The surface this nanobody covers on the PqqA binding protein of Methylococcus capsulatus combines a largely hydrophobic patch of helices with a stretch of strand and the neighbouring loops, and several acidic side chains lie along it. The structures and binding effects described here are all computed, and none comes from an experiment.

The target sequence is: MSLQPDTLLELSPLLRMQWEEAQQRYVILYPEGMIELNETAAAILELCDGQHNLTSIVDKLERKYDASGIEPDVREMLESALNNGWIREIIAY

The starting nanobody is: QLQLVESGGGLVQAGGSMRLSCAASRNVILKSVGWHRQAPGKQRELVAKILAGITSYADSVKGRFTISRDNTKNTVYLQMNSLKVEDTAVYYCAADREFYADPYWGQGTQVTVSS

Backbone model:
């Protein structure tokens, strides 16, 4: 499924994203376990808060990482997160 | 899966220069890619890291080593100048998985600096 650039994204309500002080990194908590996130994954998923879309996430990440032209790579990561069921699209009616 | 192949290591005189390459089997622009080294009897240490346009370095190599990338070749480089005997180590390339904290590692390349 092709992610539309203006569709808002949010973390699945079945998951919690949490900072772990001992590990000094974010984790995803799901009913049967926990996943430790790398830096980029945490930055992207933190922006999936129901108030950002592909376009605004790309803009924020380009500023954070001093980069340009990363939309295809951000799109790929967001589409993978969608396929994993970690995030969902907020559908406007 | 992501595969990493290091190259460019070998023997070099102190004060000399050497460039290491880490060829990735896929695009790694949004993945943190780091060079680590392990000298005999020592713990593996991070030397340099690159994530998109952001770089960072261990204090012991600042001003001497430069990490860079060529995204058209999916390759990350470590340019090592003003080499010292204490830079002798096996150098490993490591790259983050897509989401997970546990990175992929290359096989390592030996760098030996002779006085």
């Amino acid at each position: 499924m092709s992610l539309q650039p203006d569709t808002l994204l949010e973390l699945s309500p079945l998951l919690r994203m949490q900072w772990e002080e001992a590990q000094q990194r974010y984790v995803i908590l799901y009913p049967e376990g926990m996943i430790e996130l790398n830096e980029t994954a945490a930055a992207i998923l933190e922006l999936c808060d129901g108030q950002h879309n592909l376009t605004s996430i790309v803009d924020k990440l380009e500023r954070k990482y001093d980069a340009s032209g990363i939309e295809p790579d951000v799109r790929e990561m967001l589409e993978s997160a969608l396929n994993n069921g970690w995030i969902r699209e907020i559908i406007a009616y | 899966q992501l595969q990493l192949v290091e190259s460019g290591g070998g023997l070099v005189q102190a004060g000399g220069s050497m460039r290491l390459s880490c060829a990735a089997s896929r695009n790694v622009i949004l993945k943190s890619v780091g060079w680590h080294r392990q000298a005999p009897g020592k713990q593996r240490e991070l030397v340099a890291k690159i994530l998109a346009g952001i770089t960072s370095y261990a204090d012991s190599v600042k001003g001497r080593f430069t990490i860079s990338r060529d995204n058209t070749k999916n390759t990350v480089y470590l340019q090592m100048n003003s080499l010292k005997v204490e830079d002798t180590a096996v150098y490993y390339c490591a790259a983050d998985r897509e989401f997970y904290a546990d990175p992929y590692w290359g096989q390592g390349t030996q760098v030996t600096v002779s006085s």

At the start, the binder's CDR1 loop sets Leu30 against target Ile70, Asp73 and Val74, while CDR2 gathers around target Tyr65. CDR3 hydrogen-bonds to the backbone of target Glu36 and Asn38 and places Phe99 among target Ala41, Met77, Ser80, Ala81 and Trp86. All mutations are in the binder.

Trial 1 changes alanine 52 to leucine, glycine 53 to tyrosine and alanine 101 to tyrosine, and ranks worse than the start. Leu52 reaches target Ala67, and Tyr101 hydrogen-bonds to target Arg25. However, two backbone hydrogen bonds disappear, from binder position 53 to target Tyr65 and from binder Tyr100 to target Asn38. These losses may outweigh the gains, though no single mutation can be blamed.

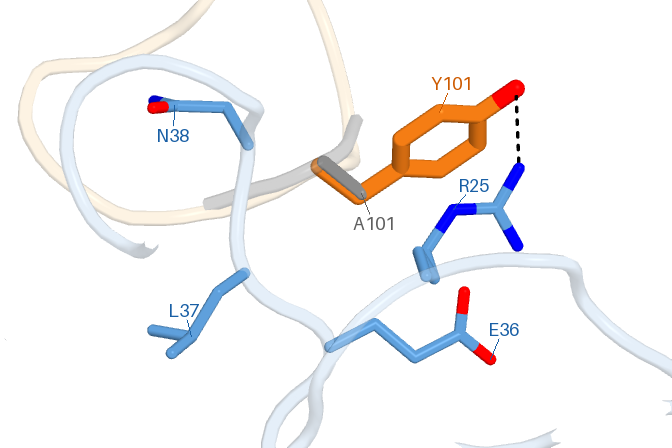
Alanine 101 to tyrosine, with the old side chain gray, the new one orange, and target Arg25, Glu36, Leu37 and Asn38 blue. These views use one predicted model apiece and draw its polar contacts as dashes; some don't hold up in repeat predictions, and the text doesn't count them.

Trial 2, alanine 101 to aspartate, is predicted to impair binding severely. Ala101 rests against target Arg25 and Glu36 and pairs with the Glu36 backbone. The mutant cannot be placed reliably, so repulsion between the aspartate and target Glu36 is only a plausible explanation.

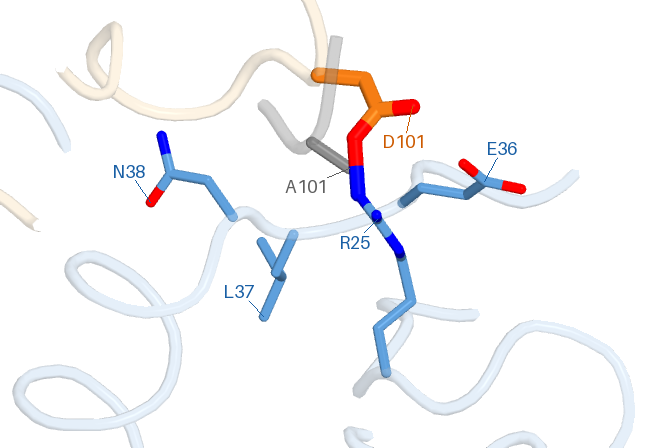
Alanine 101 to aspartate, beside target Arg25, Glu36, Leu37 and Asn38.

Trial 3 combines isoleucine 54 to glutamate with alanine 101 to tryptophan and ranks lower. Position 54 trades hydrophobic contact with target Tyr65 for a negative charge near target Glu39. Trp101 keeps the backbone bond to target Glu36 but no longer packs against that residue. Either change could be costly.

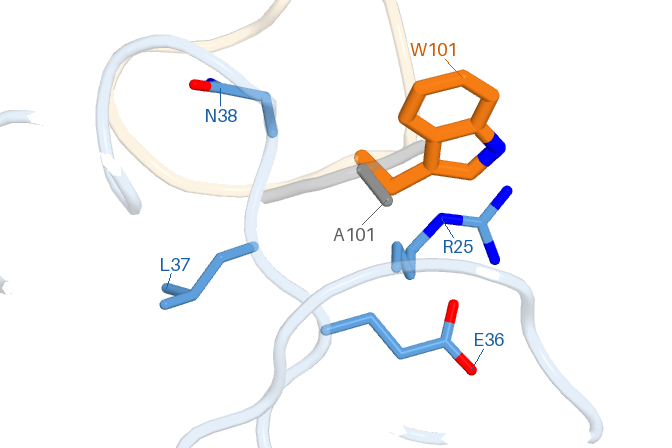
Alanine 101 to tryptophan, beside target Arg25, Glu36, Leu37 and Asn38.

In trial 4, alanine 52 to phenylalanine, predicted affinity increases. Alanine touches only target Tyr65, whereas the ring also reaches Ala67 and Ile70, probably covering nonpolar surface that a methyl group leaves exposed. This design replaces the start as the running best.

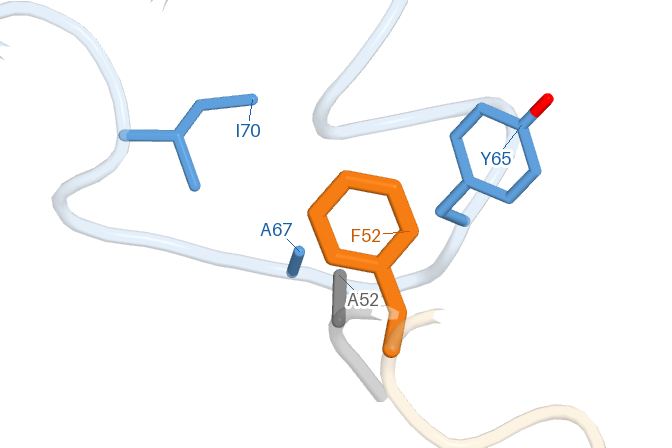
Alanine 52 to phenylalanine, with target Tyr65, Ala67 and Ile70.

Trial 5, tyrosine 100 to isoleucine, leaves the ranking about the same. Isoleucine still meets target Ile35 but gives up contact with Trp86 and a backbone hydrogen bond to Asn38. Binder Leu30 gains contact with target Met77, which may compensate. Tyr100 stays.

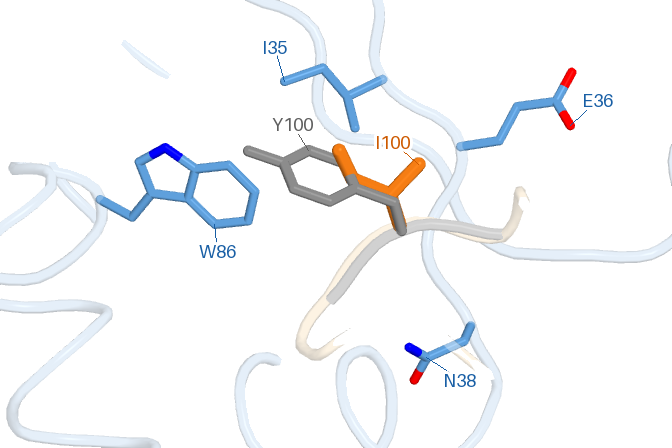
Tyrosine 100 to isoleucine, with target Ile35, Glu36, Asn38 and Trp86.

Trial 6, glycine 53 to serine, ranks slightly higher and is carried forward. In the running best, Gly53 no longer has a stable target contact, and serine only grazes target Tyr65. So light a touch does little to explain the small gain.

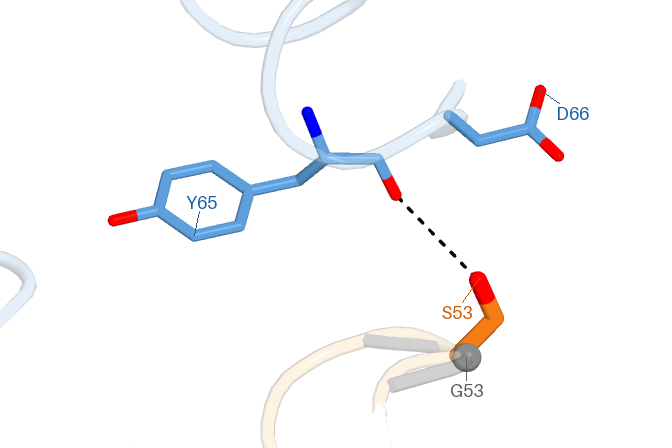
Glycine 53 to serine, near target Tyr65 and Asp66.

Trial 7 changes arginine 97 to phenylalanine and glutamate 98 to aspartate, and is predicted to improve binding. Position 97 loses its backbone hydrogen bond to target Asn38 and now merely brushes it. Asp98 keeps its own bond to Asn38 but, being shorter, lets go of target Met77 and Ser80. Although binder Leu51 gains contact with target Thr40, the contacts do not account for the improvement. Both mutations are kept.

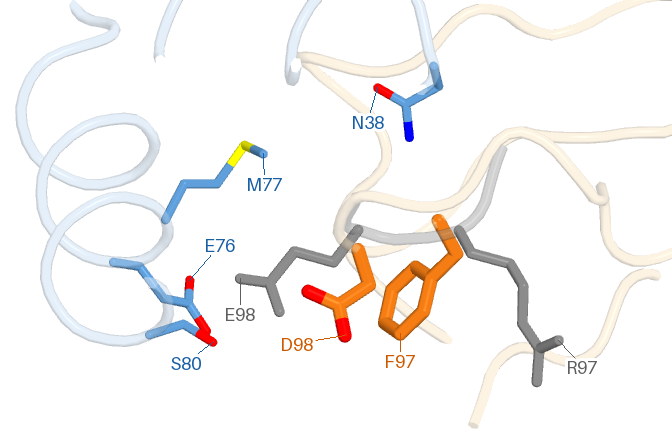
Arginine 97 to phenylalanine and glutamate 98 to aspartate, with target Asn38, Glu76, Met77 and Ser80.

Trial 8 changes lysine 31 to asparagine, serine 32 to alanine and proline 103 to leucine, and ranks better. Lys31 skims target Asn38, Thr40 and Met77, and Asn31 skims only Asn38. Positions 32 and 103 make no lasting target contact before or after. Elsewhere, target Thr40 exchanges binder Leu51 for Phe52, binder Ser53 gains a hydrogen bond to the backbone of target Tyr65, and binder Phe99 loses one of its bonds to Asn38. The benefit may be indirect, through the seating of the loops. All three mutations enter the running best.

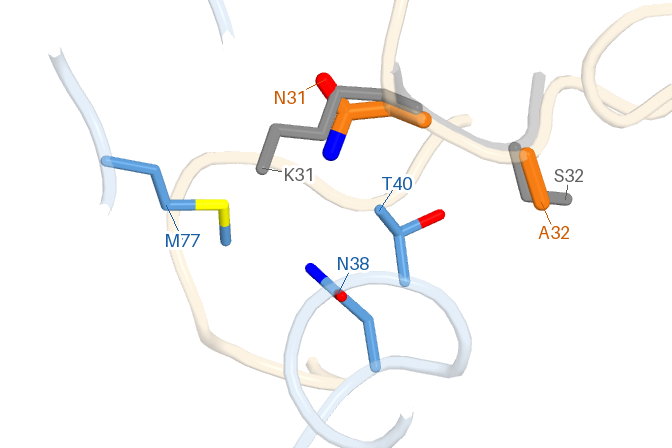
Lysine 31 to asparagine and serine 32 to alanine, with target Asn38, Thr40 and Met77.

With trial 9, serine 53 to tyrosine, predicted affinity is essentially unchanged. The hydrogen bond to target Tyr65 goes, the new ring finds no steady partner, and binder Phe52 leaves target Thr40. Neither lost contact appears essential. Serine is retained.

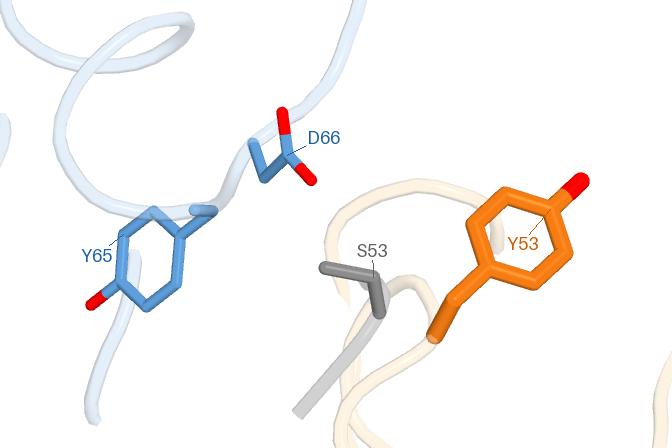
Serine 53 to tyrosine, near target Tyr65 and Asp66.

Trial 10, phenylalanine 52 to leucine, ranks about level with the running best. Leucine holds target Tyr65 and Ala67 but loses Thr40 and Ile70. Binder Leu51 picks up Thr40, and binder Ser53 rearranges its hydrogen bonding to involve the backbones of both target Tyr65 and Asp66. A sizeable hydrophobic side chain seems sufficient here, aromatic or not. Phe52 remains.

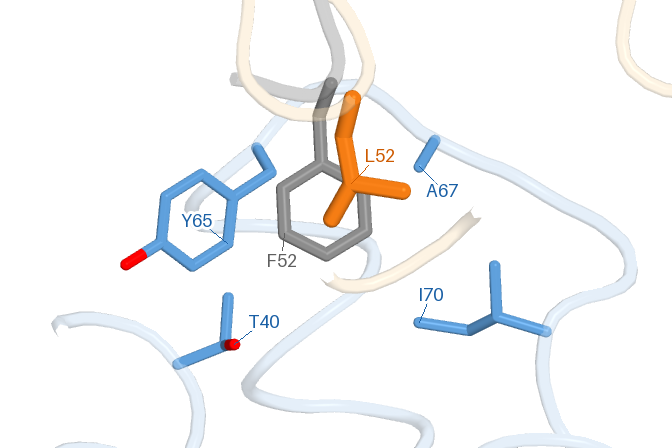
Phenylalanine 52 to leucine, with target Thr40, Tyr65, Ala67 and Ile70.

Trial 11 changes isoleucine 29 to glutamate and leucine 30 to histidine, and the design is far less likely to bind, by the model. Ile29 lies against target Asp73, while the like-charged Glu29 makes no stable contact. His30 keeps the backbone bond to target Thr40 and contact with Ile70 and Asp73, but loses leucine's packing against Thr40, Val74 and Met77. The hydrogen bond from binder Asn27 to target Asp73 also breaks. New polar contacts, including a salt bridge from binder Lys49 to target Glu39, do not make up the difference. Lost hydrophobic packing and charge repulsion are both plausible causes.

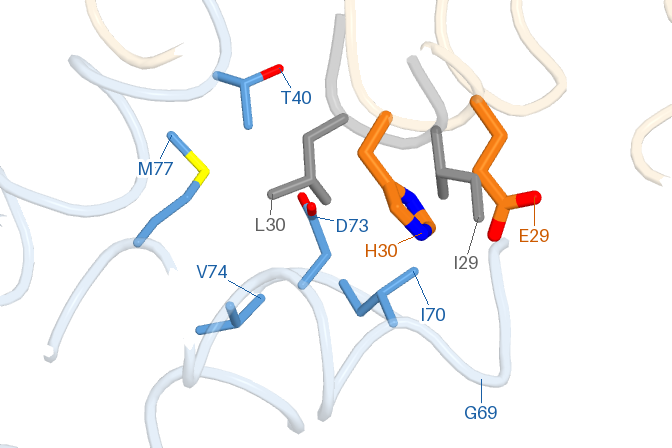
Isoleucine 29 to glutamate and leucine 30 to histidine, with target Thr40, Ile70, Asp73, Val74 and Met77.

Trial 12 returns aspartate 98 to glutamate and ranks about the same, so Asp98 stays. Both residues bond to target Asn38 through their backbone, which may be why side-chain length matters little. This hints that Phe97 supplies the gain in trial 7, although the surrounding design has since changed.

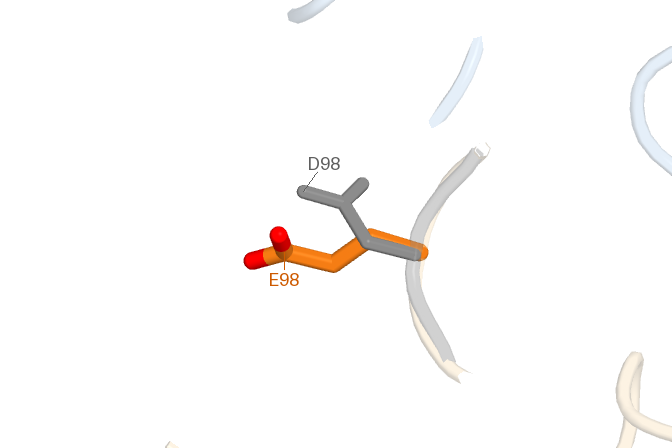
Aspartate 98 to glutamate, with no target residue near enough to be drawn.

Trial 13, leucine 51 to asparagine, makes little difference to predicted binding and is not kept. Packing against target Glu39 and Tyr65 gives way to a hydrogen bond with Glu39, which also forms a salt bridge with binder Lys49. Binder Ile29 gains contact with target Ile70. The exchange appears roughly even.

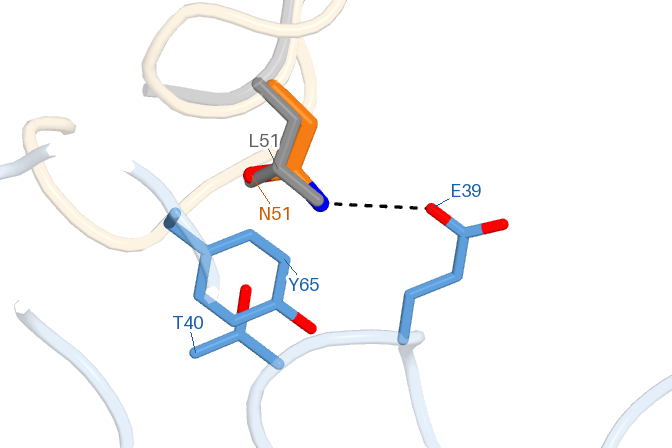
Leucine 51 to asparagine, with target Glu39, Thr40 and Tyr65.

Trial 14 pairs phenylalanine 52 to isoleucine with alanine 101 to isoleucine and ranks far worse. No dependable structure shows what becomes of Phe52's contacts around target Tyr65 or Ala101's with target Arg25 and Glu36. Isoleucine branches close to the backbone and might crowd the pairing with Glu36, but the two mutations cannot be separated.

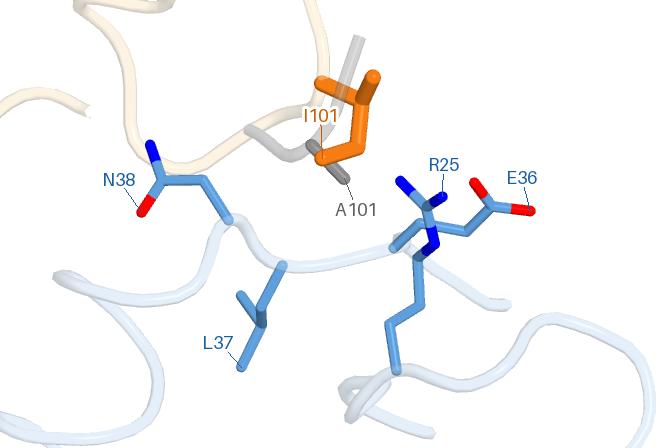
Alanine 101 to isoleucine, beside target Arg25, Glu36, Leu37 and Asn38.

In trial 15, leucine 51 to threonine and phenylalanine 99 to isoleucine, predicted affinity decreases. Thr51 has only glancing contact with target Glu39, Thr40 and Tyr65. Ile99 keeps the backbone bond to target Asn38 and gains Leu37 but loses Ser80 and Ala81, while binder Tyr100 parts from target Trp86. Isoleucine may fill this hydrophobic site less fully than the ring, though Thr51 could also contribute. Neither mutation is kept.

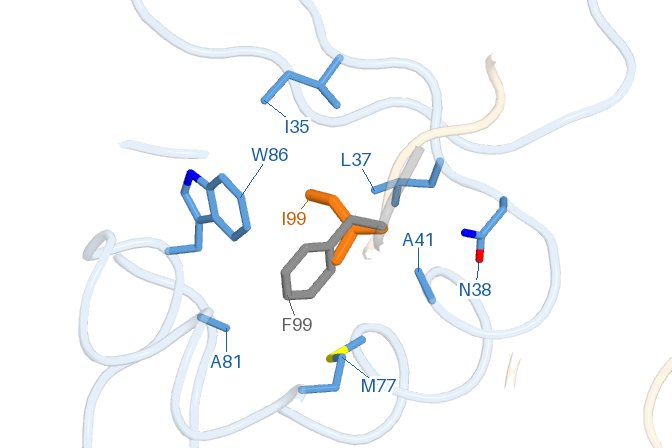
Phenylalanine 99 to isoleucine, among target Leu37, Asn38, Ala41, Met77, Ala81 and Trp86.

The overall best is the design from trial 8, which carries Asn31, Ala32, Phe52, Ser53, Phe97, Asp98 and Leu103. It ranks far better than the start, and its interface is predicted with confidence.

Its sequence is: QLQLVESGGGLVQAGGSMRLSCAASRNVILNAVGWHRQAPGKQRELVAKILFSITSYADSVKGRFTISRDNTKNTVYLQMNSLKVEDTAVYYCAADFDFYADLYWGQGTQVTVSS

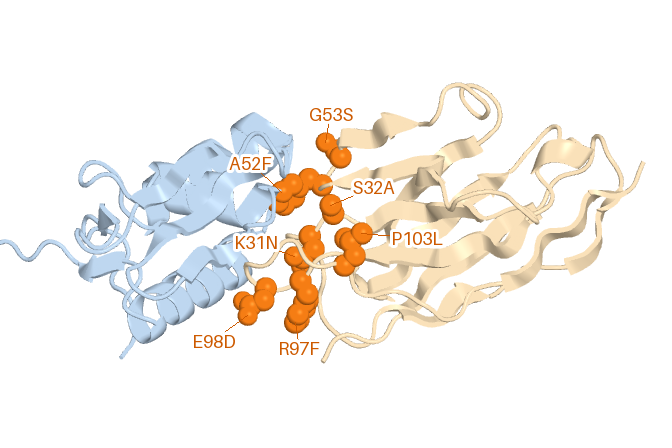
The final complex, with the target pale blue, the binder pale orange and the side chains that differ from the start as orange spheres.

The predictions favor a binder with hydrophobic contacts from all three loops: Ile29 and Leu30 on the target helix around Asp73, phenylalanine or leucine at 52 against target Tyr65 and Ala67 with Ile54 alongside, and Phe99 between target Ala41, Met77 and Trp86. The evidence for binder positions 29, 30, 54 and 99 comes only from combined mutations, as does that for keeping Asn31, Ala32, Phe97 and Leu103. The predictions also favor preserving the CDR3 backbone bonds to target Glu36 and Asn38, with a small alanine at binder position 101. Every design that replaces it ranks lower, although only aspartate is tested alone. Binder positions 51, 53, 98 and 100 each tolerate at least one alternative. The changes to avoid, by the model, are bulk at 101, polar replacements for the hydrophobic pair in CDR1, and new acidic side chains facing target Glu36, Glu39 or Asp73.